Mutating a nanobody against a Paenibacillus DUF6953 family protein

The starting design was a 120-residue nanobody (VHH) set against a DUF6953 family protein from Paenibacillus, possibly a single domain of it. All structures and binding effects described here were computed, and none was measured. Numbering runs sequentially along each chain and follows no antibody scheme.

Target sequence: MNAKQVAMWLYNKVLDEEVVFQYHAVREIEEKFGEKFVYINKNGNKAINEKVTKAFREINVEGKVQWDALGYKWVLMLSDDEAEDLLKKL

Starting nanobody: EVQLVESGGGLVQPGGSLRLSCAASGFISSIYNMAWFRQAPGKEREFVAESFSNGGKRYGASVVGRFTMSRDDSKNTVYLQMNSLRAEDTAVYYCAAAVRVEDDDYTHYWGQGTLVTVSS

Computed backbone of the complex, before any changes:
């Protein structure tokens, strides 16, 4: 398992779940893929390895997934057309 | 280093509208995203709306279709247009900003809040 494969897993998780909290993603990545994909940041919090986050940014070129720094989570951003279609199904 | 000041709260009838403002000052070039939260008495703080510097916006399920967030970059101000107000929208509304310190580090700033009361 390499950093690009872990990043793709995270990207697909956000596409499927629409909201993914960082603490939950970090725990799953460590459990499923191993400790080398996580580290302890300057604030003492467990975080996703920089190689993974770099690969994630390269996958997310269209900006469909947005980091929410207030909620510490990734969120799925819908276009106006996509949001309208979702509201019609509700 | 960032100061947020909310305004525009008040008393309004059910079905009415209000527009809240959140003016930002200080080191505002480092703001990553801004959001509105609300807290009713005895309840936990609830997410209402957020905007990102790239223009993306997101809304809480209880307000989508009724509330609209917008920005005026020339005034460093975000707005919350609240339409079709209901009694359950009564709360203190808070503006919050995440300010980037480093690539993966953020500091949060909160305003003091503005009271919105929806009552007949």
């Amino acid at each position: 398992m390499n950093a690009k494969q872990v990043a793709m897993w995270l990207y697909n998780k956000v596409l499927d779940e629409e909201v993914v909290f960082q603490y939950h993603a970090v725990r799953e990545i460590e459990e499923k893929f191993g400790e080398k994909f996580v580290y302890i940041n300057k604030n003492g919090n467990k975080a996703i390895n920089e190689k993974v986050t770099k690969a994630f940014r390269e996958i997310n070129v269209e900006g469909k997934v947005q980091w929410d720094a207030l909620g510490y989570k990734w969120v799925l951003m819908l276009s106006d057309d996509e949001a309208e279609d979702l509201l019609k199904k509700l | 280093e960032v100061q947020l000041v909310e305004s525009g709260g008040g008393l309004v009838q059910p079905g009415g509208s209000l527009r809240l403002s959140c003016a930002a000052s200080g080191f505002i070039s480092s703001i990553y995203n801004m959001a509105w939260f609300r807290q009713a008495p005895g309840k936990e703080r609830e997410f209402v709306a957020e905007s990102f510097s790239n223009g993306g916006k997101r809304y809480g399920a209880s307000v989508v279709g009724r509330f609209t967030m917008s920005r005026d970059d020339s005034k460093n101000t975000v707005y919350l247009q609240m339409n079709s107000l209901r009694a359950e929208d009564t709360a203190v509304y808070y503006c919050a900003a995440a300010v980037r310190v480093e690539d993966d580090d953020y500091t949060h700033y909160w305003g003091q809040g503005t009271l919105v009361t929806v009552s007949s």

The nanobody sat over the target's Q66–D68 strand and the following loop, A69 and L70. From CDR1, Y32 hydrogen-bonded to target Q66 and the W67 backbone, and N33 to target D68. From CDR2, F52 and N54 met target Q66. In CDR3, A96, A98, Y106 and H108 gathered around the same target loop, while E102 and D104 reached target K42 and Y39. Each new design mutated the baseline, the best nanobody so far, and was compared with it.

The first design combined F52→E and H108→D. F52 had packed against target Q66, D68 and M77, and H108 had hydrogen-bonded to the target's A69 backbone while touching L70 and Y72. If these mutations were made, binding would probably be severely compromised. No reliable pose emerged, and the baseline stood. Trading rings for carboxylates near the acidic target D68 and nonpolar L70 may have been costly, though neither mutation could be blamed individually.

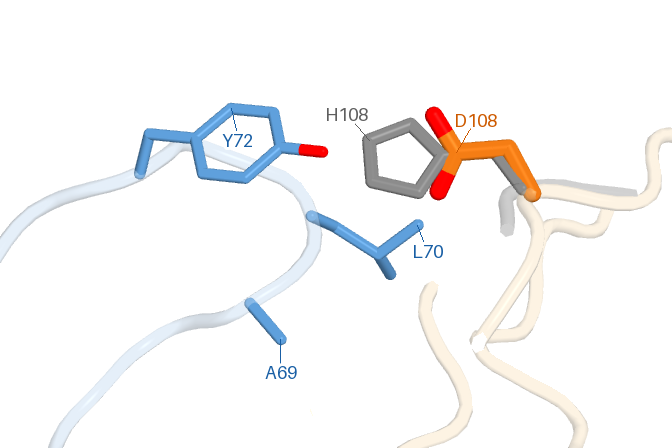
H108→D on the baseline's pose beside target A69, L70 and Y72, with the old side chain gray, the new one orange and target residues blue. Each close-up shows one of several predicted models, with close polar atoms joined by dashes; a bond that most other predictions lack is treated as absent in the text.

Next came N54→E and K57→Y in CDR2. N54 had hydrogen-bonded to target Q66, and K57 had only grazed target M77. Predicted binding under the pair was roughly preserved, and the baseline was kept. Both new side chains merely brushed those same partners. Binder Y32 lost its hydrogen bonds, while binder F52 gained packing on target W67 and V75, so gains may have offset losses.

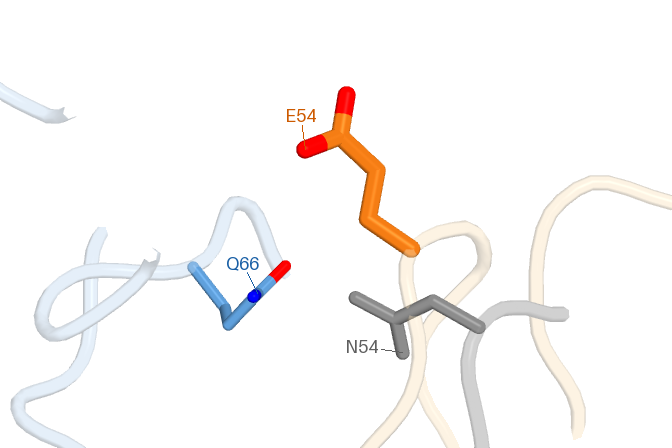
N54→E beside target Q66.

N33→Q lengthened a CDR1 side chain that had hydrogen-bonded to target D68 and touched L70. Under this mutation, predicted affinity went up, and the design became the baseline. Q33 kept those contacts and added hydrogen bonds to the target backbone at A69 and L70. The extra methylene probably brought the amide within reach of the loop. Elsewhere, binder E102 lost its salt bridge to target K42, and binder D104 gained one to target R57.

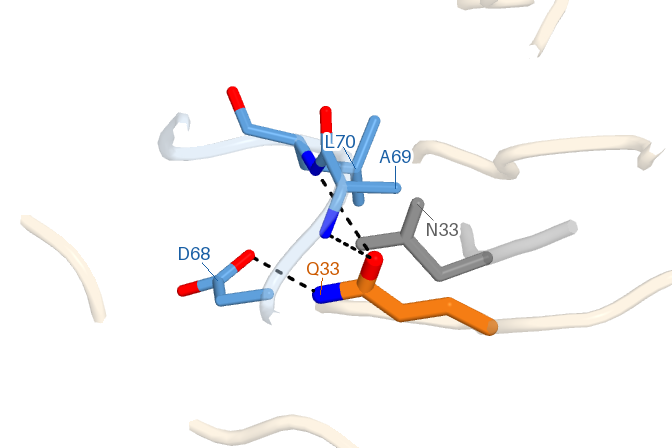
N33→Q with target D68, A69 and L70.

F52→I replaced the CDR2 ring lying on target Q66, D68 and M77. If this mutation were made alone, binding would probably be weakened, so it was not adopted. I52 touched the same residues, but binder N54 lost its hydrogen bond to target Q66, and binder K57 picked up target L78 and D80. CDR2 appeared to have shifted, although the contacts did not clearly explain the decline.

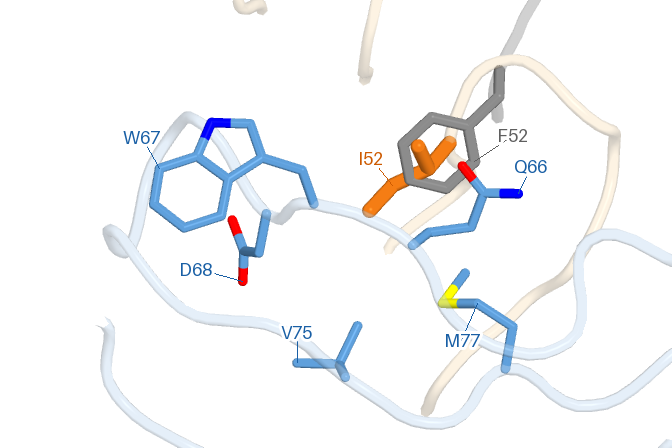
F52→I among target Q66, W67, D68, V75 and M77.

Q33→F, F52→L and D105→W followed together. Q33 had bonded to target D68 and the adjoining loop, F52 had covered target Q66, D68 and M77, and D105 in CDR3 had formed a salt bridge with target K42. Modelled binding under these mutations was badly impaired. The design could not be placed with confidence and was dropped. Phenylalanine cannot supply glutamine's side-chain hydrogen bonds, one plausible cause among the three changes.

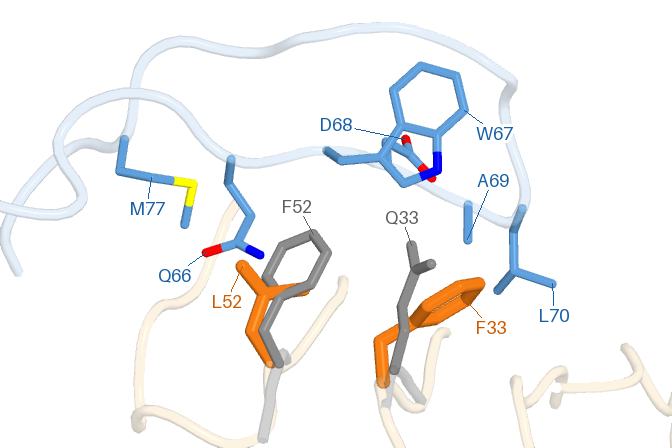
Q33→F and F52→L on the baseline's pose, near target Q66, D68, A69, L70 and M77.

Another design joined Q33→N, K57→T and H108→N. Q33 and H108 had both hydrogen-bonded to the target's A69 backbone, whereas K57 had hardly reached target M77 and L78. Under these mutations, computed affinity fell sharply, with no dependable pose, and the baseline remained. Shortening two side chains that held the same target loop may have loosened it from both CDR1 and CDR3.

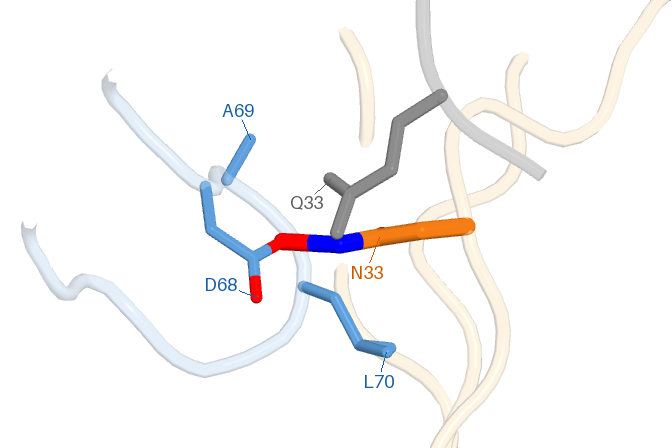
Q33→N with target D68, A69 and L70.

Y106→I changed a CDR3 residue that had rested on target W67 and A69. If it were made, binding would probably be reduced, and the tyrosine was retained. I106 only skimmed A69, and the salt bridge from binder D104 to target R57 disappeared. The shorter, branched side chain seemingly could not span the surface that the ring had covered.

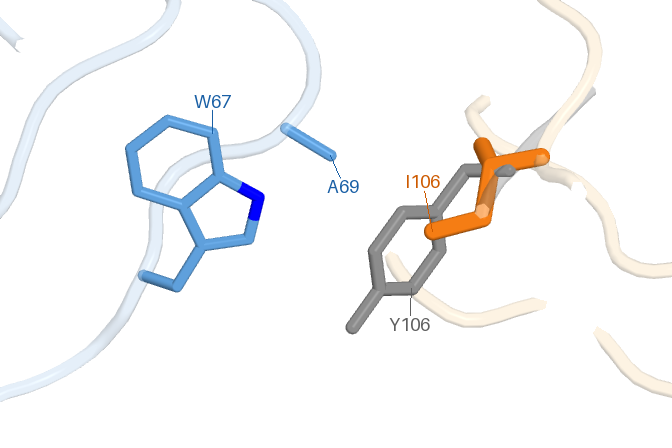
Y106→I beside target W67 and A69.

Y32→E, S53→N and H108→N were then combined. Y32 had bonded to target Q66 and the W67 backbone and packed on W67 and A69. S53 in CDR2 had no lasting contact, and H108 had held target A69, L70 and Y72. Predicted binding under the combination was impaired, leaving the baseline unchanged. E32 and N53 made no persistent contact, and N108 kept only L70. Small gains, including binder F37 on target L70, apparently did not make up for losing both rings.

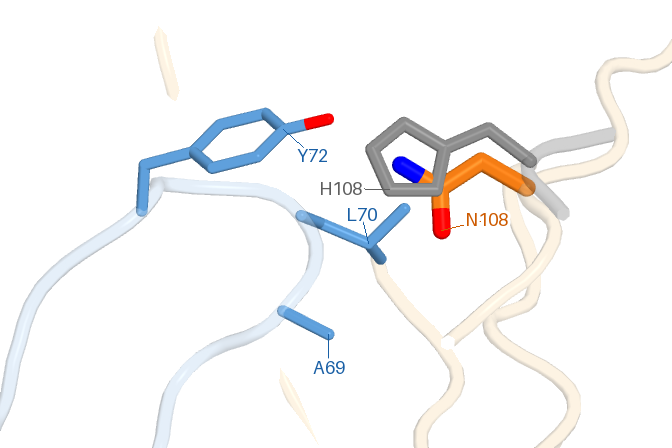
H108→N with target A69, L70 and Y72.

D105→E extended the CDR3 acid that had paired with target K42. Under this mutation, expected affinity held steady, and the baseline stayed. E105 had no stable partner, which suggested that the salt bridge had contributed little, as is common for exposed ion pairs.

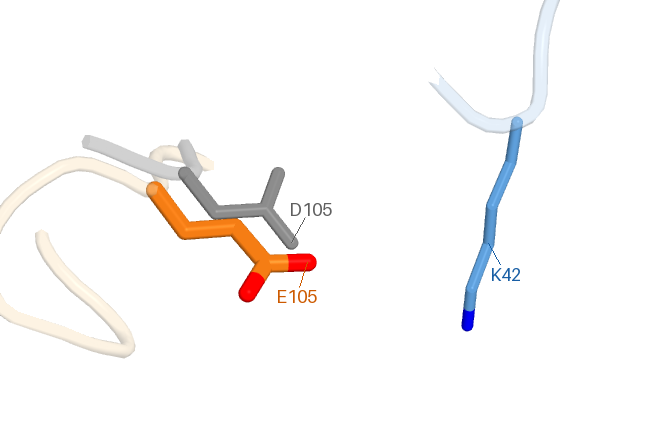
D105→E near target K42.

The next design paired G56→H with D104→Y. G56 in CDR2 had lain just at the edge of target M77, and D104 had formed the salt bridge with target R57. If both were made, binding would probably be little changed, so neither was kept at this point. H56 bonded to target Q66 and packed on M77, which binder F52 no longer covered. Y104 settled against target T53, W67 and W74, while binder D103 took over the R57 bridge. The contacts did not explain why this added packing brought no gain.

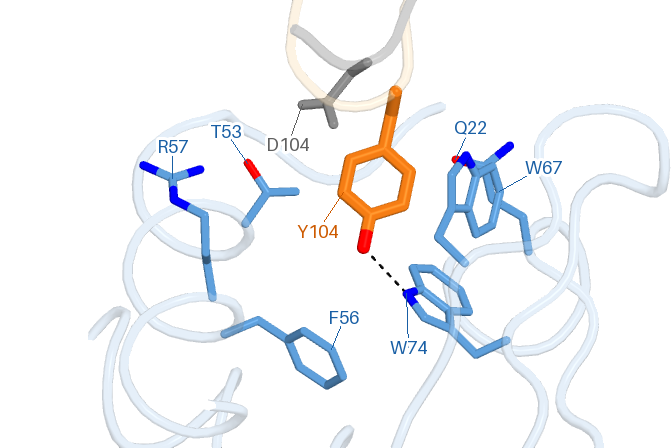
D104→Y among target T53, R57, W67 and W74.

S53→N, D104→Y and D105→E were tried as a set. S53 had been free of the target, while D104 and D105 had paired with target R57 and K42, respectively. Modelled binding under the set was improved, and all three mutations entered the baseline. Y104 packed on target T53, W67 and W74 and hydrogen-bonded to W74, binder D103 bridged to target R57, and N53 and E105 had no steady contacts. A ring against the tryptophans was an appealing explanation, but Y104 had brought no gain alongside H56, so the credit belonged to the combination.

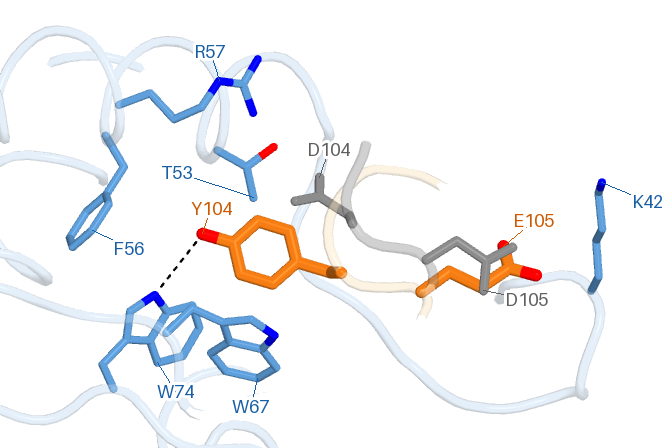
D104→Y and D105→E with target K42, T53, R57, W67 and W74.

H108→I altered the CDR3 residue that had bonded to the target's A69 backbone and packed on L70 and Y72. Under this mutation, predicted affinity went down, and it was discarded. I108 retained only L70, and binder Y104 lost its hydrogen bond to target W74. Like asparagine earlier, isoleucine missed both the backbone and Y72, suggesting that the site suited a ring that could also hydrogen-bond.

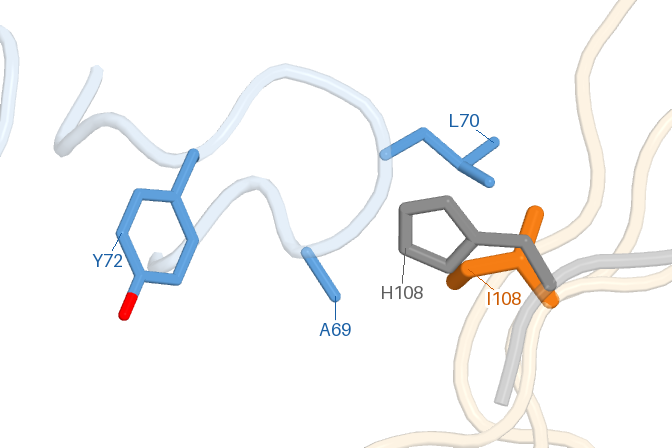
H108→I with target A69, L70 and Y72.

Q33→N was now made alone, shortening the side chain that had bonded to target D68 and the A69 and L70 backbone. If it were made, binding would probably be greatly weakened, so Q33 stayed. N33 still reached D68 and touched L70, but the backbone bonds were gone. New bonds from binder E105 to target N41 and N43 did not compensate. This mirrored the earlier gain and supported the inference that glutamine's reach mattered.

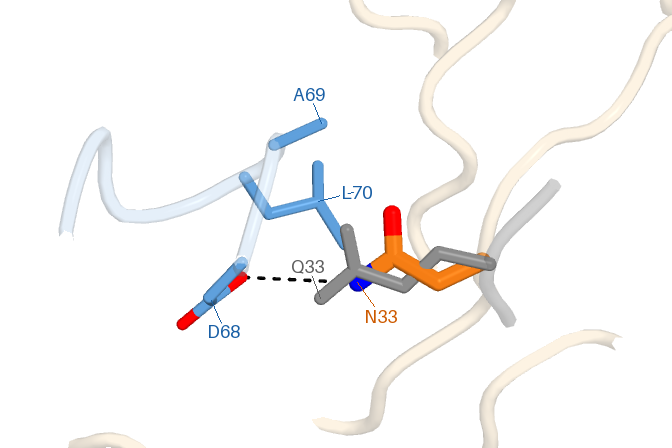
Q33→N beside target D68, A69 and L70.

F52→I and R58→S came together in CDR2. F52 had packed on target Q66, D68 and M77. R58 had formed a salt bridge with target D68 and touched V75, but had also sat near the like-charged target K73. Predicted binding under the pair was improved, and this design became the baseline. I52 packed only on Q66, S58 scarcely reached M77, and binder E102 gained contacts with target Y39 and N41. Since F52→I alone had been unfavorable in an earlier baseline, removing the arginine may have helped, perhaps by easing repulsion or letting the nanobody resettle. R58→S was never tested alone.

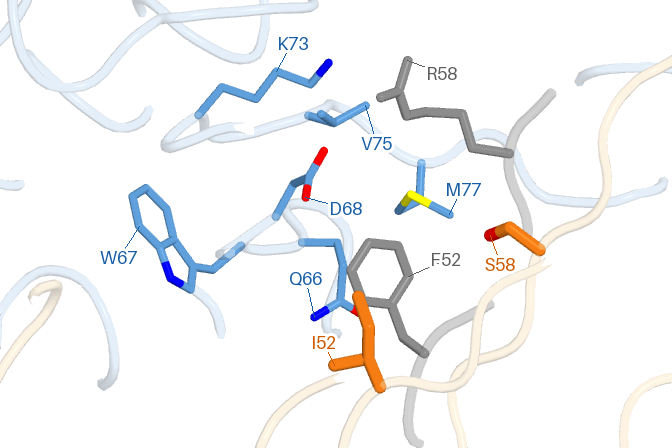
F52→I and R58→S near target Q66, D68, K73, V75 and M77.

D103→R reversed the charge of a CDR3 residue that had hydrogen-bonded to target T53 and paired with R57. Under this mutation, computed affinity dropped steeply. No convincing pose was found, and the aspartate was kept. Arginine would have put a positive charge beside the helix's own R57, probably turning attraction into repulsion.

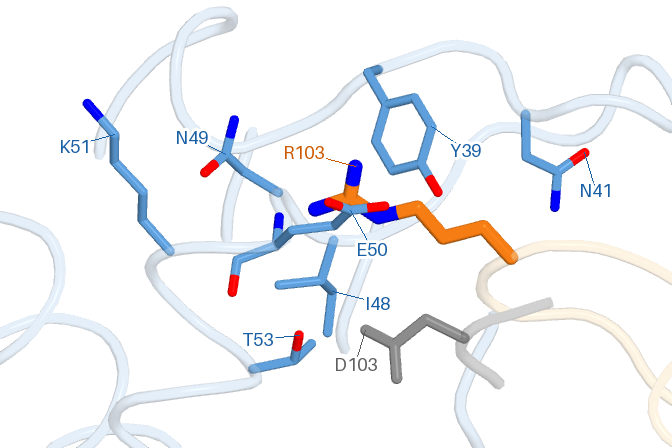
D103→R on the baseline's pose, near target Y39, E50, K51 and T53.

A35→Y was then paired with Y104→D. A35, at the end of CDR1, had lightly touched target L70. Y104 had packed on target T53, W67 and W74, with its backbone bonded to Q22. If both were made, binding would probably be heavily compromised. The pose became uncertain, and the baseline held. Earlier designs had accommodated D104, so crowding by Y35 may have added to any cost of losing the ring at 104.

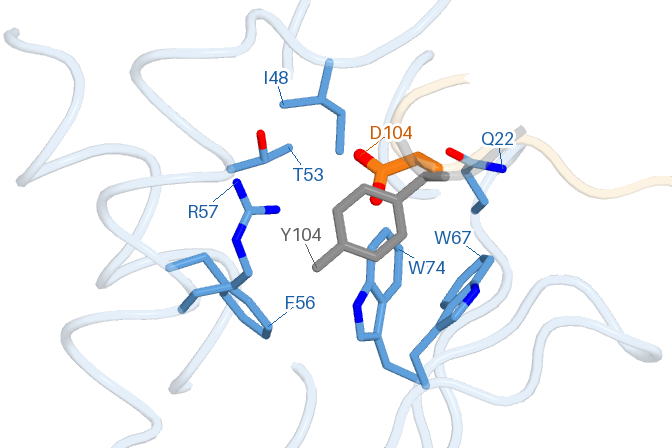
Y104→D on the baseline's pose, among target Q22, T53, R57, W67 and W74.

A96→F, Y104→W and E105→Q all lay in CDR3. A96 had packed on target L70, Y104 had lain between the target's helix and tryptophans, and E105 had by now formed hydrogen bonds with target N41, N43 and N45. Expected binding under these mutations was severely impaired, without a trustworthy pose, and they were set aside. Larger side chains may have overfilled close-fitting sites, but the effects could not be separated.

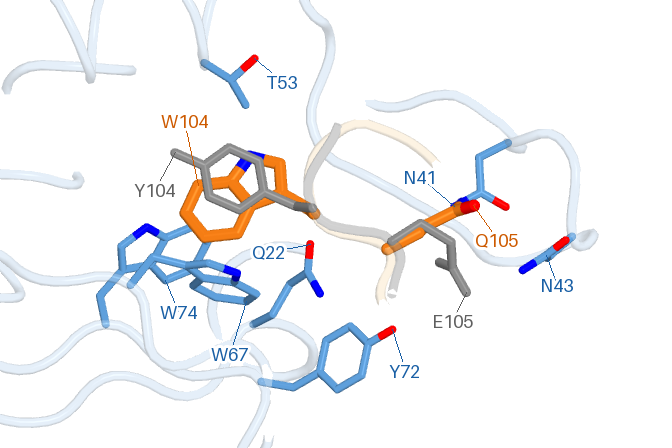
Y104→W and E105→Q on the baseline's pose, with target N41, N43, T53, W67 and W74.

Y32→F, I52→F and E102→Q touched all three CDRs. Y32 had bonded to target Q66 and the W67 backbone, and I52 had packed on Q66. E102 had bonded to target Y39 and the K42 backbone, though near the acidic target E50. Under these mutations, predicted affinity fell a long way, and the baseline was retained. F32 still packed on target W67 and A69 but lacked the bonding hydroxyl, F52 added contact with target D68, and Q102 barely reached Y39. Binder Y104 and E105 also lost hydrogen bonds. Polar losses in both CDR1 and CDR3 probably outweighed the extra packing.

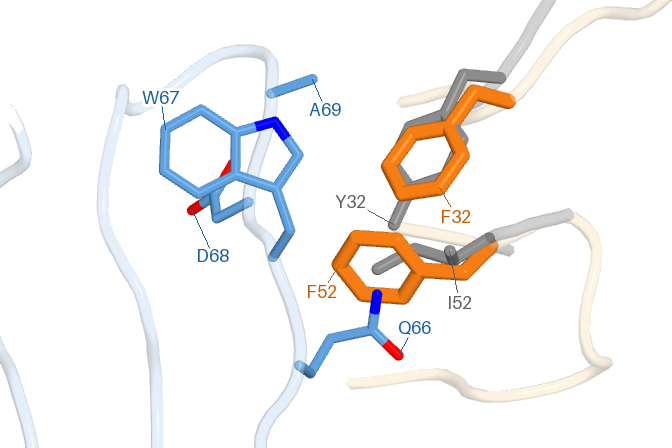
Y32→F and I52→F with target Q66, W67, D68 and A69.

The best design overall carried N33→Q, F52→I, S53→N, R58→S, D104→Y and D105→E. It had a confidently modelled interface and was predicted to bind far better than the starting nanobody.

Final nanobody: EVQLVESGGGLVQPGGSLRLSCAASGFISSIYQMAWFRQAPGKEREFVAESINNGGKSYGASVVGRFTMSRDDSKNTVYLQMNSLRAEDTAVYYCAAAVRVEDYEYTHYWGQGTLVTVSS

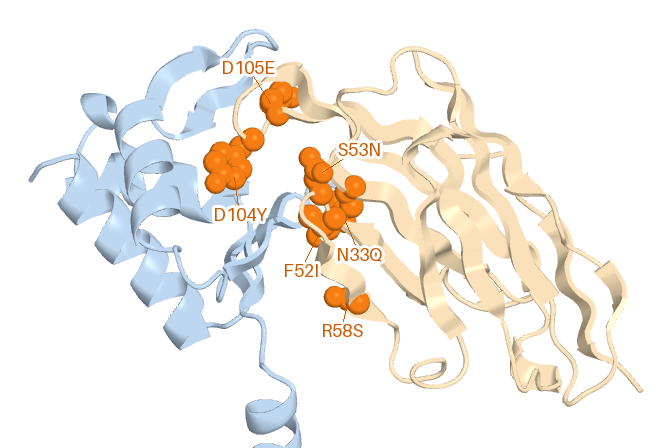
The final complex, with the target pale blue, the nanobody pale orange and side chains that differ from the start as orange spheres.

The predictions favored a close hold on the target's Q66–L70 stretch. The clearest preferences, each backed by single mutations, were glutamine at binder 33 to reach the loop backbone, histidine at 108 to combine a backbone bond with packing on target Y72, and a ring at 106 over target W67 and A69. An acid at binder 103 suited target R57.

With support only from combined mutations, the predictions also favored tyrosine at binder 32, tyrosine at 104 against target W67 and W74, glutamates at 102 and 105 facing the target's Y39–N45 region, and small residues at 35 and 96 beside target L70. Isoleucine at binder 52 was favored only alongside serine at 58. They argued against shortening residue 33, replacing the rings at 106 or 108 with smaller side chains, placing positive charge at 103 and, less certainly, crowding target L70.